Nanobody design against a Corynebacterium IrrE N-terminal-like domain-containing protein

Target, possibly a single domain of the protein: MIDALIATAERRGYRVAWHRGGPKAAWMPPVTISLRLGMSDTQTLCALAHELGHAVHGDPPGHTGACERRADLFAARLLIDPDEYRRAEAIYGTAPARLAEELGVTQHLLCVWKTIFERTKINVR

Starting nanobody, numbered sequentially rather than by an antibody scheme: QVQLVESGGGMVQPGGSLRLSCAASGFDFGWYLMSWVRRAPGKGPEWVSDIFPDESITWYADSVKGRFTISRDNAKNTLYLQMNSLKPEDTALYYCARFSVRSPPGLSHWGQGTQVTVSS

Backbone model:
Amino acid sequence: MIDALIATAERRGYRVAWHRGGPKAAWMPPVTISLRLGMSDTQTLCALAHELGHAVHGDPPGHTGACERRADLFAARLLIDPDEYRRAEAIYGTAPARLAEELGVTQHLLCVWKTIFERTKINVR
Amino acid sequence: QVQLVESGGGMVQPGGSLRLSCAASGFDFGWYLMSWVRRAPGKGPEWVSDIFPDESITWYADSVKGRFTISRDNAKNTLYLQMNSLKPEDTALYYCARFSVRSPPGLSHWGQGTQVTVSS
């Protein structure tokens, strides 16, 4: 997962770098996404996807709440495949913690994704 | 089964325009990030453009920015690429692809491609 996302970012001209201490991640215009060393693989993946959301939107450093929500929506759609979600839900049930673990994402991003997924559905049985 | 079928390629002179289409079936098209990818003769795949499900976010390679426009019609399950101001270096086989973070290099399903040739 993380290697595919790093490759995606680098192919598009972004630079993925690493730092010690401080924030989990930072979007540093014009091309740099920096990630904190020592995070779990899941935390690192979600942080990269979130900062990539800022990068593709051209957000300035020191973001607002609207920019953060937009970056979360970007990351959720990028990391969670609806077909993979349906398979995982069928096997592991709907409990958020277990499902997020099986999908390799944070519970926060799974919740964000579910709001998009539920909003795009008309009432189904 | 996932199917992606590209069309609209052809031969065109430099400075010309083409519009590519990709008909999608076998999956919930409107939920997926979709991409255009191209392969020039003797080269590996080059990512061209992405579009998010709600059309709010598009992304372009520097080599095509300002000349190419990606779009989608979720009601028709169709992805588009409008290519303007075409150059000889745009000559390639163009593929429609579905994104997946689980599939290296991030693309899980591809069409057969449509050939674009830009020459005098």

All structures and effects on binding described here were computed, not measured.

1. Asp50Pro/Phe52Met changed the binder's CDR2, where Asp50 formed a salt bridge with target Arg12 and Phe52 rested against target Phe74. Under these swaps, predicted binding was far worse than for the starting design, which remained the parent. The binder could not be placed reliably. Losing the charge pair and aromatic contact may have mattered, as may proline's backbone constraints.

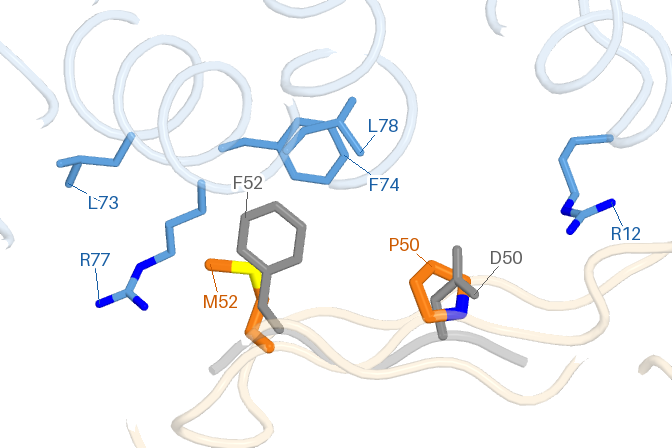
Asp50Pro/Phe52Met, with old side chains in gray, new ones in orange and target residues, including Arg12 and Phe74, in blue. Only one of the repeated predictions is pictured each time, with dashes for its possible hydrogen bonds; the text goes by what most predictions agree on, which may be fewer bonds.

2. Asp50Asn/Phe52Trp replaced the same partners of target Arg12 and Phe74. Relative to the parent, this variant was predicted to bind worse. Its placement was again uncertain. Asparagine cannot form a salt bridge and tryptophan needs more room, so either swap could have been responsible.

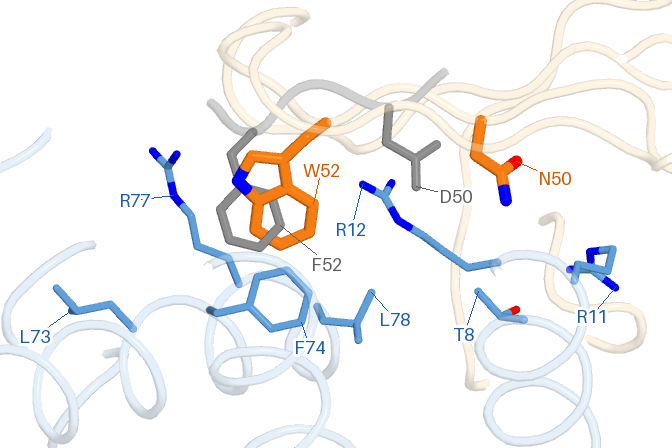
Asp50Asn/Phe52Trp with target Arg12, Phe74 and nearby residues.

3. Pro53Gly/Ser100Phe replaced a CDR2 proline that grazed target Arg77 and a CDR3 serine with no lasting contact. The computed effect on binding was about neutral. Phe100 lay against target Asp81 and Glu84, while binder Arg102 gained backbone hydrogen bonds but stopped packing against Glu84. Gains and losses may have cancelled.

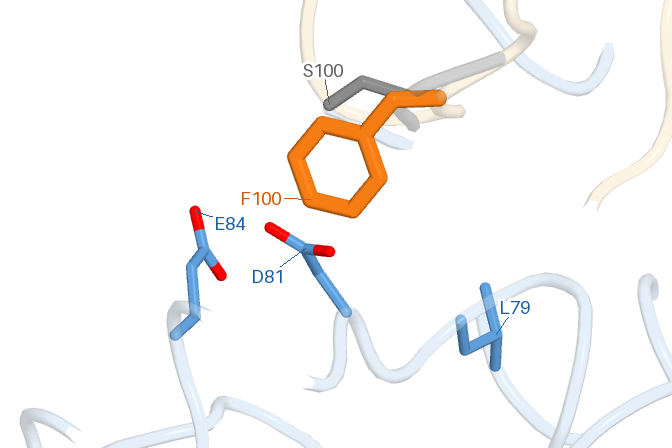
Ser100Phe with target Leu79, Asp81 and Glu84.

4. Ile57Val/Leu107Ser shortened a CDR2 residue touching target Val56, His57 and Phe74, and replaced a CDR3 leucine that had no stable partner. Under these swaps, modelled binding was worse. Val57 no longer reached Phe74, and Ser107 made no steady contact. Reduced hydrophobic packing was a plausible cause, though neither swap was tested alone.

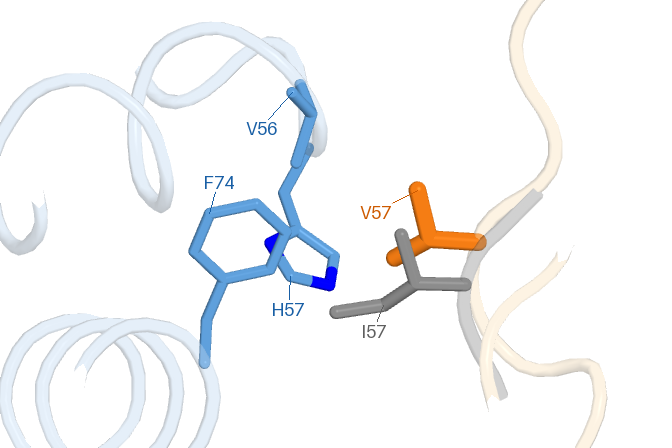
Ile57Val with target Val56, His57 and Phe74.

5. Asp28Glu lengthened a CDR1 residue that formed a salt bridge with target Arg86. Relative to the parent, it was expected to bind about the same. Glu28 kept the bridge, suggesting that either acidic side chain could reach the flexible arginine.

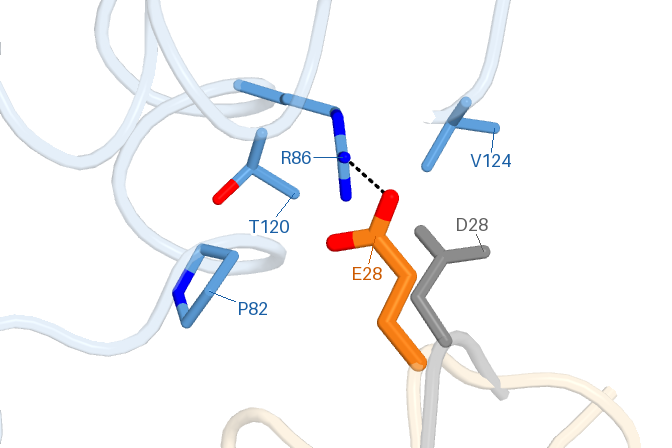
Asp28Glu with target Pro82, Arg86, Thr120 and Val124.

6. Glu55Asp shortened a CDR2 residue with no persistent target contact. The predicted effect on binding was favorable, and this design became the parent. Asp55 also lacked a steady partner, but binder Asp50 now packed against target Arg12. The benefit may have come indirectly, through the way the loop sat.

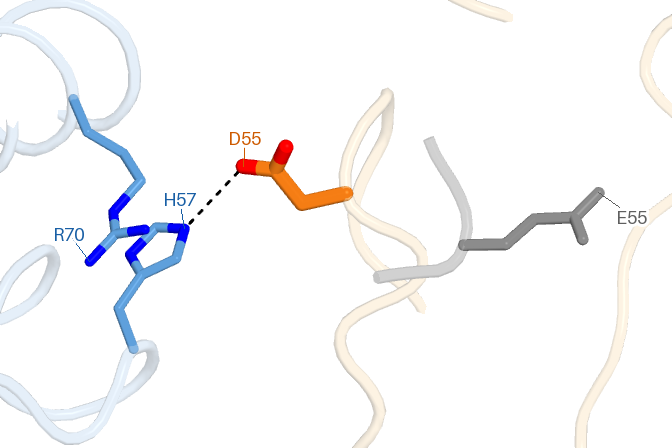
Glu55Asp with target His57 and Arg70, the old binder overlaid on the new pose.

7. Val101Ile enlarged a CDR3 residue that sat against target Met1 and Leu79. Under this swap, predicted binding was essentially unaffected, and Val101 stayed. Ile101 additionally reached target Leu5 and Leu45. This hydrophobic patch apparently accepted the extra bulk without rewarding it.

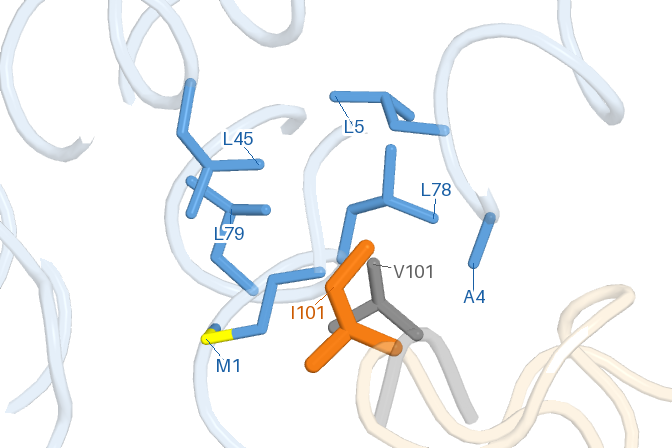
Val101Ile with target Met1, Leu5, Leu45, Leu79 and their neighbors.

8. Phe52Thr/Val101Ile removed the binder's ring beside target Phe74 and repeated the swap beside target Met1 and Leu79. Relative to the parent, the pair was predicted to bind worse. Thr52 had no stable contact, while Ile101 added target Leu45. Since Val101Ile alone had been neutral, lost packing at position 52 was the likely cost in this parent.

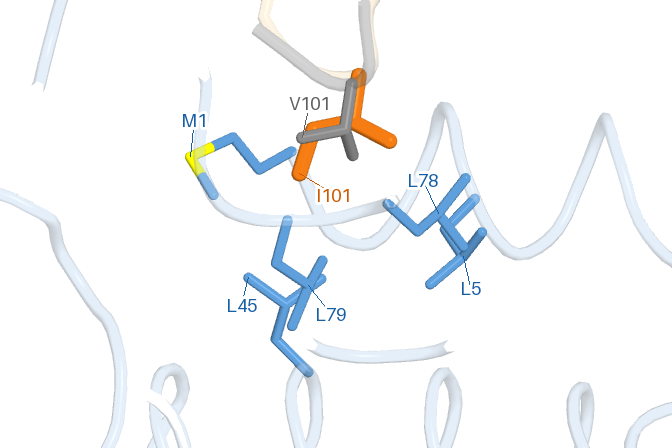
Val101Ile with target Met1, Leu5, Leu45, Leu78 and Leu79.

9. Phe52Thr/Arg98Lys altered the contact with target Phe74 and a CDR3 salt bridge, which in this parent went to target Asp81. The modelled effect on binding was detrimental. Thr52 only brushed Phe74, and Lys98 hardly reached Asp81. Either loss could have contributed; lysine keeps arginine's charge but not its reach or hydrogen-bonding geometry.

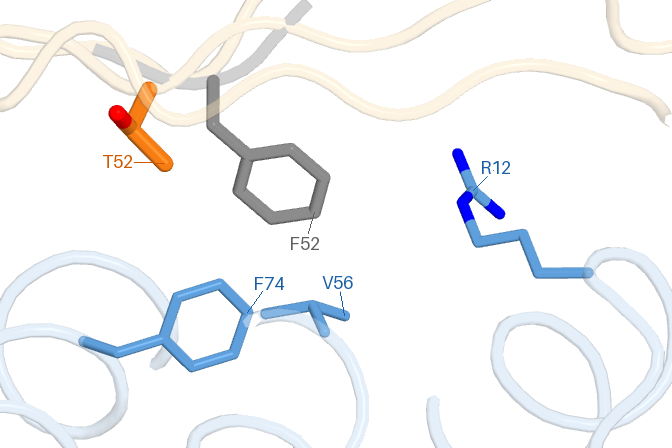
Phe52Thr with target Arg12, Val56 and Phe74.

10. Phe52Thr/Trp59Lys replaced two CDR2 aromatics, the first against target Phe74 and the second against target Arg11 and Arg12. Under these swaps, computed binding was worse. Lys59 leaned on target Val56, which Thr52 only grazed, and binder Leu33 met Phe74 instead. The rearranged contacts apparently did not make up for the missing rings here.

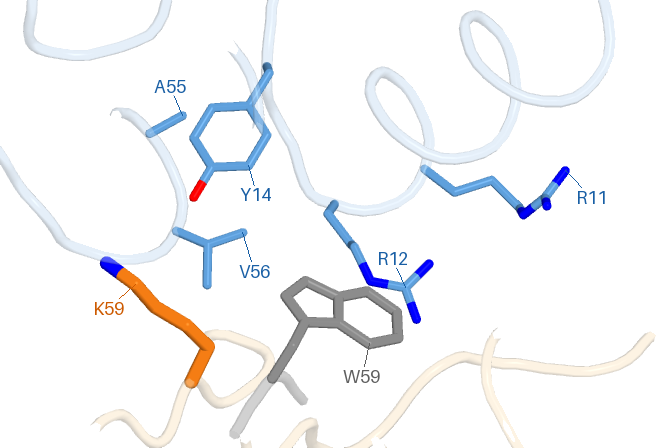
Trp59Lys with target Arg11, Arg12, Tyr14, Ala55 and Val56.

11. Pro105Gly replaced a CDR3 proline in marginal contact with target Arg11. Relative to the parent, it was predicted to bind about the same, and it was not kept. Gly105 touched Arg11 just as lightly, so added backbone freedom alone seemed to offer little.

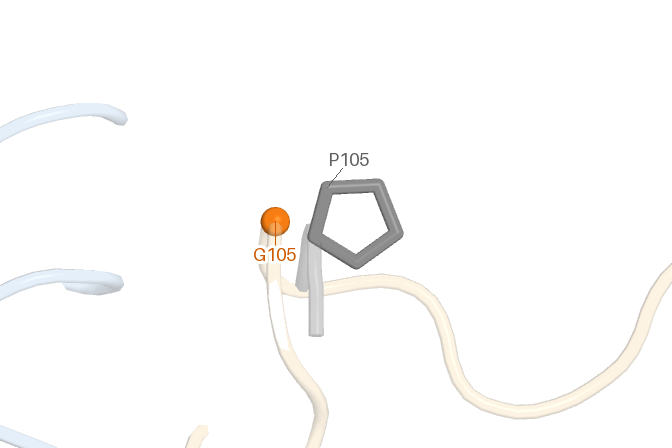
Pro105Gly, with no target residue near enough to draw.

12. Trp59Lys/Val101Ile changed the binder's contacts with target Arg11 and Arg12 and with target Met1 and Leu79. The predicted effect on binding was strongly detrimental. Ile101 kept its partners, but Lys59 only skimmed target Tyr14 and Val56. Given the neutral trial 7, the likely cause was losing tryptophan's packing without a firm replacement.

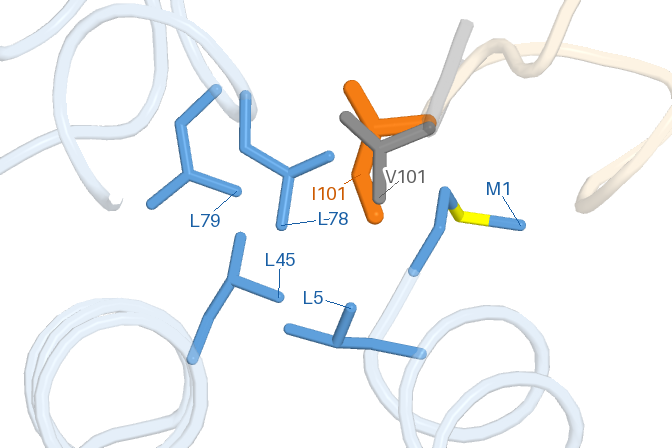
Val101Ile with target Met1, Leu79 and nearby leucines.

13. Trp31Gln/Tyr32Asn replaced two CDR1 aromatics. Trp31 lay against target Arg77, Pro82, Trp113, Ile116, Phe117 and Thr120, while Tyr32 touched Pro82 and hydrogen-bonded to target Asp81. Under these swaps, modelled binding was far worse. Gln31 kept Pro82 and hydrogen-bonded to Thr120, and Asn32 scarcely met Pro82. Smaller polar side chains probably could not cover this largely hydrophobic surface.

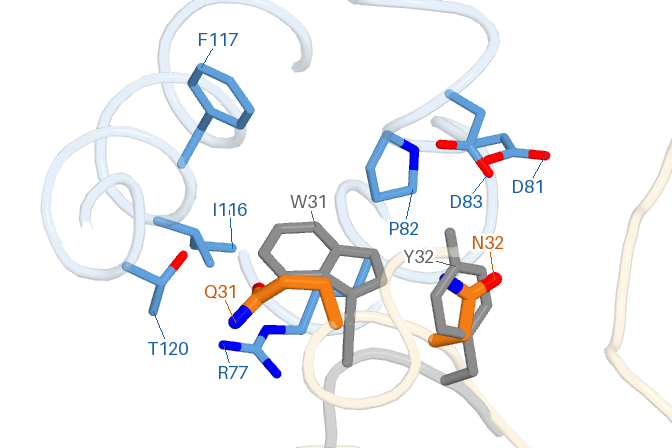
Trp31Gln/Tyr32Asn with target residues including Asp81, Pro82, Ile116, Phe117 and Thr120.

14. Trp59Lys/Pro105Gly replaced the binder tryptophan against target Arg11 and Arg12 and the proline that grazed Arg11. Relative to the parent, the pair was predicted to bind better, and both swaps were carried forward. Lys59 packed against target Val56 and hydrogen-bonded to its backbone, while the Gly105 backbone bonded to Arg11. Pro105Gly alone had been neutral and other Trp59Lys pairings unfavorable, so the swaps probably depended on each other.

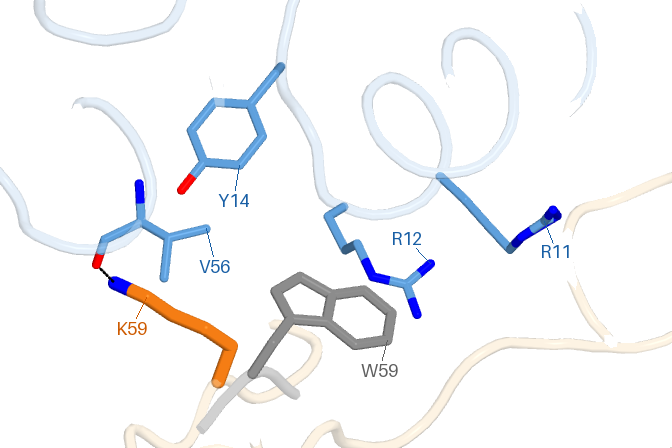
Trp59Lys with target Arg11, Arg12, Tyr14 and Val56.

15. Phe52Gln/Ser103Ala changed the binder ring now touching target Val56 and Phe74, and a CDR3 serine that brushed target Ala4. The computed effect on binding was detrimental. Gln52 kept Phe74 but lost Val56, while Ala103 remained peripheral. A long polar side chain may have suited the hydrophobic site poorly, though its effect was not isolated.

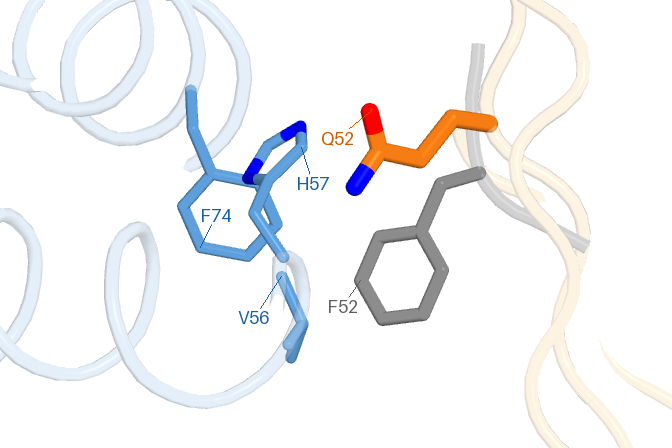
Phe52Gln with target Val56, His57 and Phe74.

16. Phe52Thr/Ser56Gly replaced that same ring and a CDR2 serine with no steady contact. Under these swaps, predicted binding was far better, and this design became the parent. Thr52 packed against target Phe74, although Gly56 had no stable partner. Binder Trp31 gained a hydrogen bond to the target Arg77 backbone, binder Leu33 met target Leu78, and binder Lys59 shifted from target Val56 to Arg12. Glycine may have let the loop settle around threonine, but the parent had also changed since the earlier Phe52Thr trials, so neither swap could be credited alone.

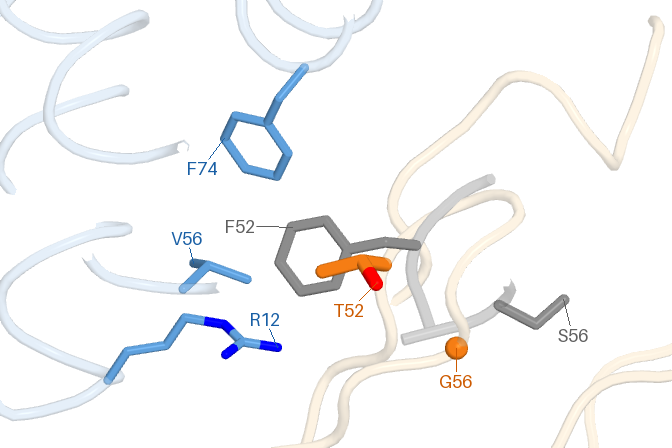
Phe52Thr/Ser56Gly with target Arg12, Val56 and Phe74.

17. Phe29Leu/Lys59Trp changed a CDR1 residue without lasting target contact and the lysine that lay against target Arg12 and bonded to its backbone. Relative to the parent, the pair was expected to bind far worse. Trp59 touched target Arg12 and Val56, but the hydrogen bonds from binder positions 57 and 59 to Arg12 disappeared, as did that from binder Trp31 to target Arg77. Tryptophan may no longer have fitted the altered loop, or Leu29, still without a partner, may have disturbed CDR1.

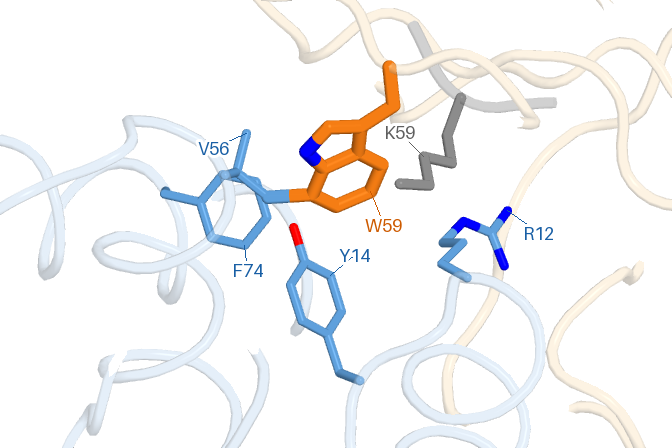
Lys59Trp with target Arg12, Tyr14, Val56 and Phe74.

The best design came from trial 16. It carried Phe52Thr/Glu55Asp/Ser56Gly/Trp59Lys/Pro105Gly and was predicted to bind far better than the starting nanobody.

Final sequence: QVQLVESGGGMVQPGGSLRLSCAASGFDFGWYLMSWVRRAPGKGPEWVSDITPDDGITKYADSVKGRFTISRDNAKNTLYLQMNSLKPEDTALYYCARFSVRSPGGLSHWGQGTQVTVSS

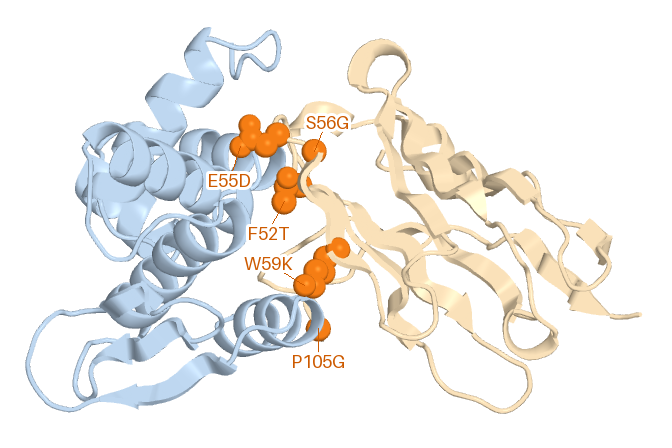
The final complex, with the target in pale blue, the binder in pale orange and side chains that differ from the start as orange spheres.

The predictions favored aromatics in CDR1, with Trp31 covering target Pro82, Trp113, Ile116 and Phe117, and Tyr32 bonding to target Asp81. In CDR3, they favored Arg98 and Arg102 opposite target Asp81 and Glu84, and hydrophobic Phe99 and Val101 on the patch formed by target Met1, Leu5, Leu78 and Leu79. In CDR2, they favored acidic Asp50 at target Arg12, Ile57 against target Val56 and His57, and the short Asp55, which ultimately hydrogen-bonded to His57.

Other binder preferences were conditional: Lys59 was favored alongside Gly105, and Thr52 alongside Gly56 in a parent that already had that pair. The predictions argued against using Lys59 or Thr52 without those companions, and against variants that removed the charge at 50, shortened 57 or 98, or replaced both 31 and 32 with smaller polar residues.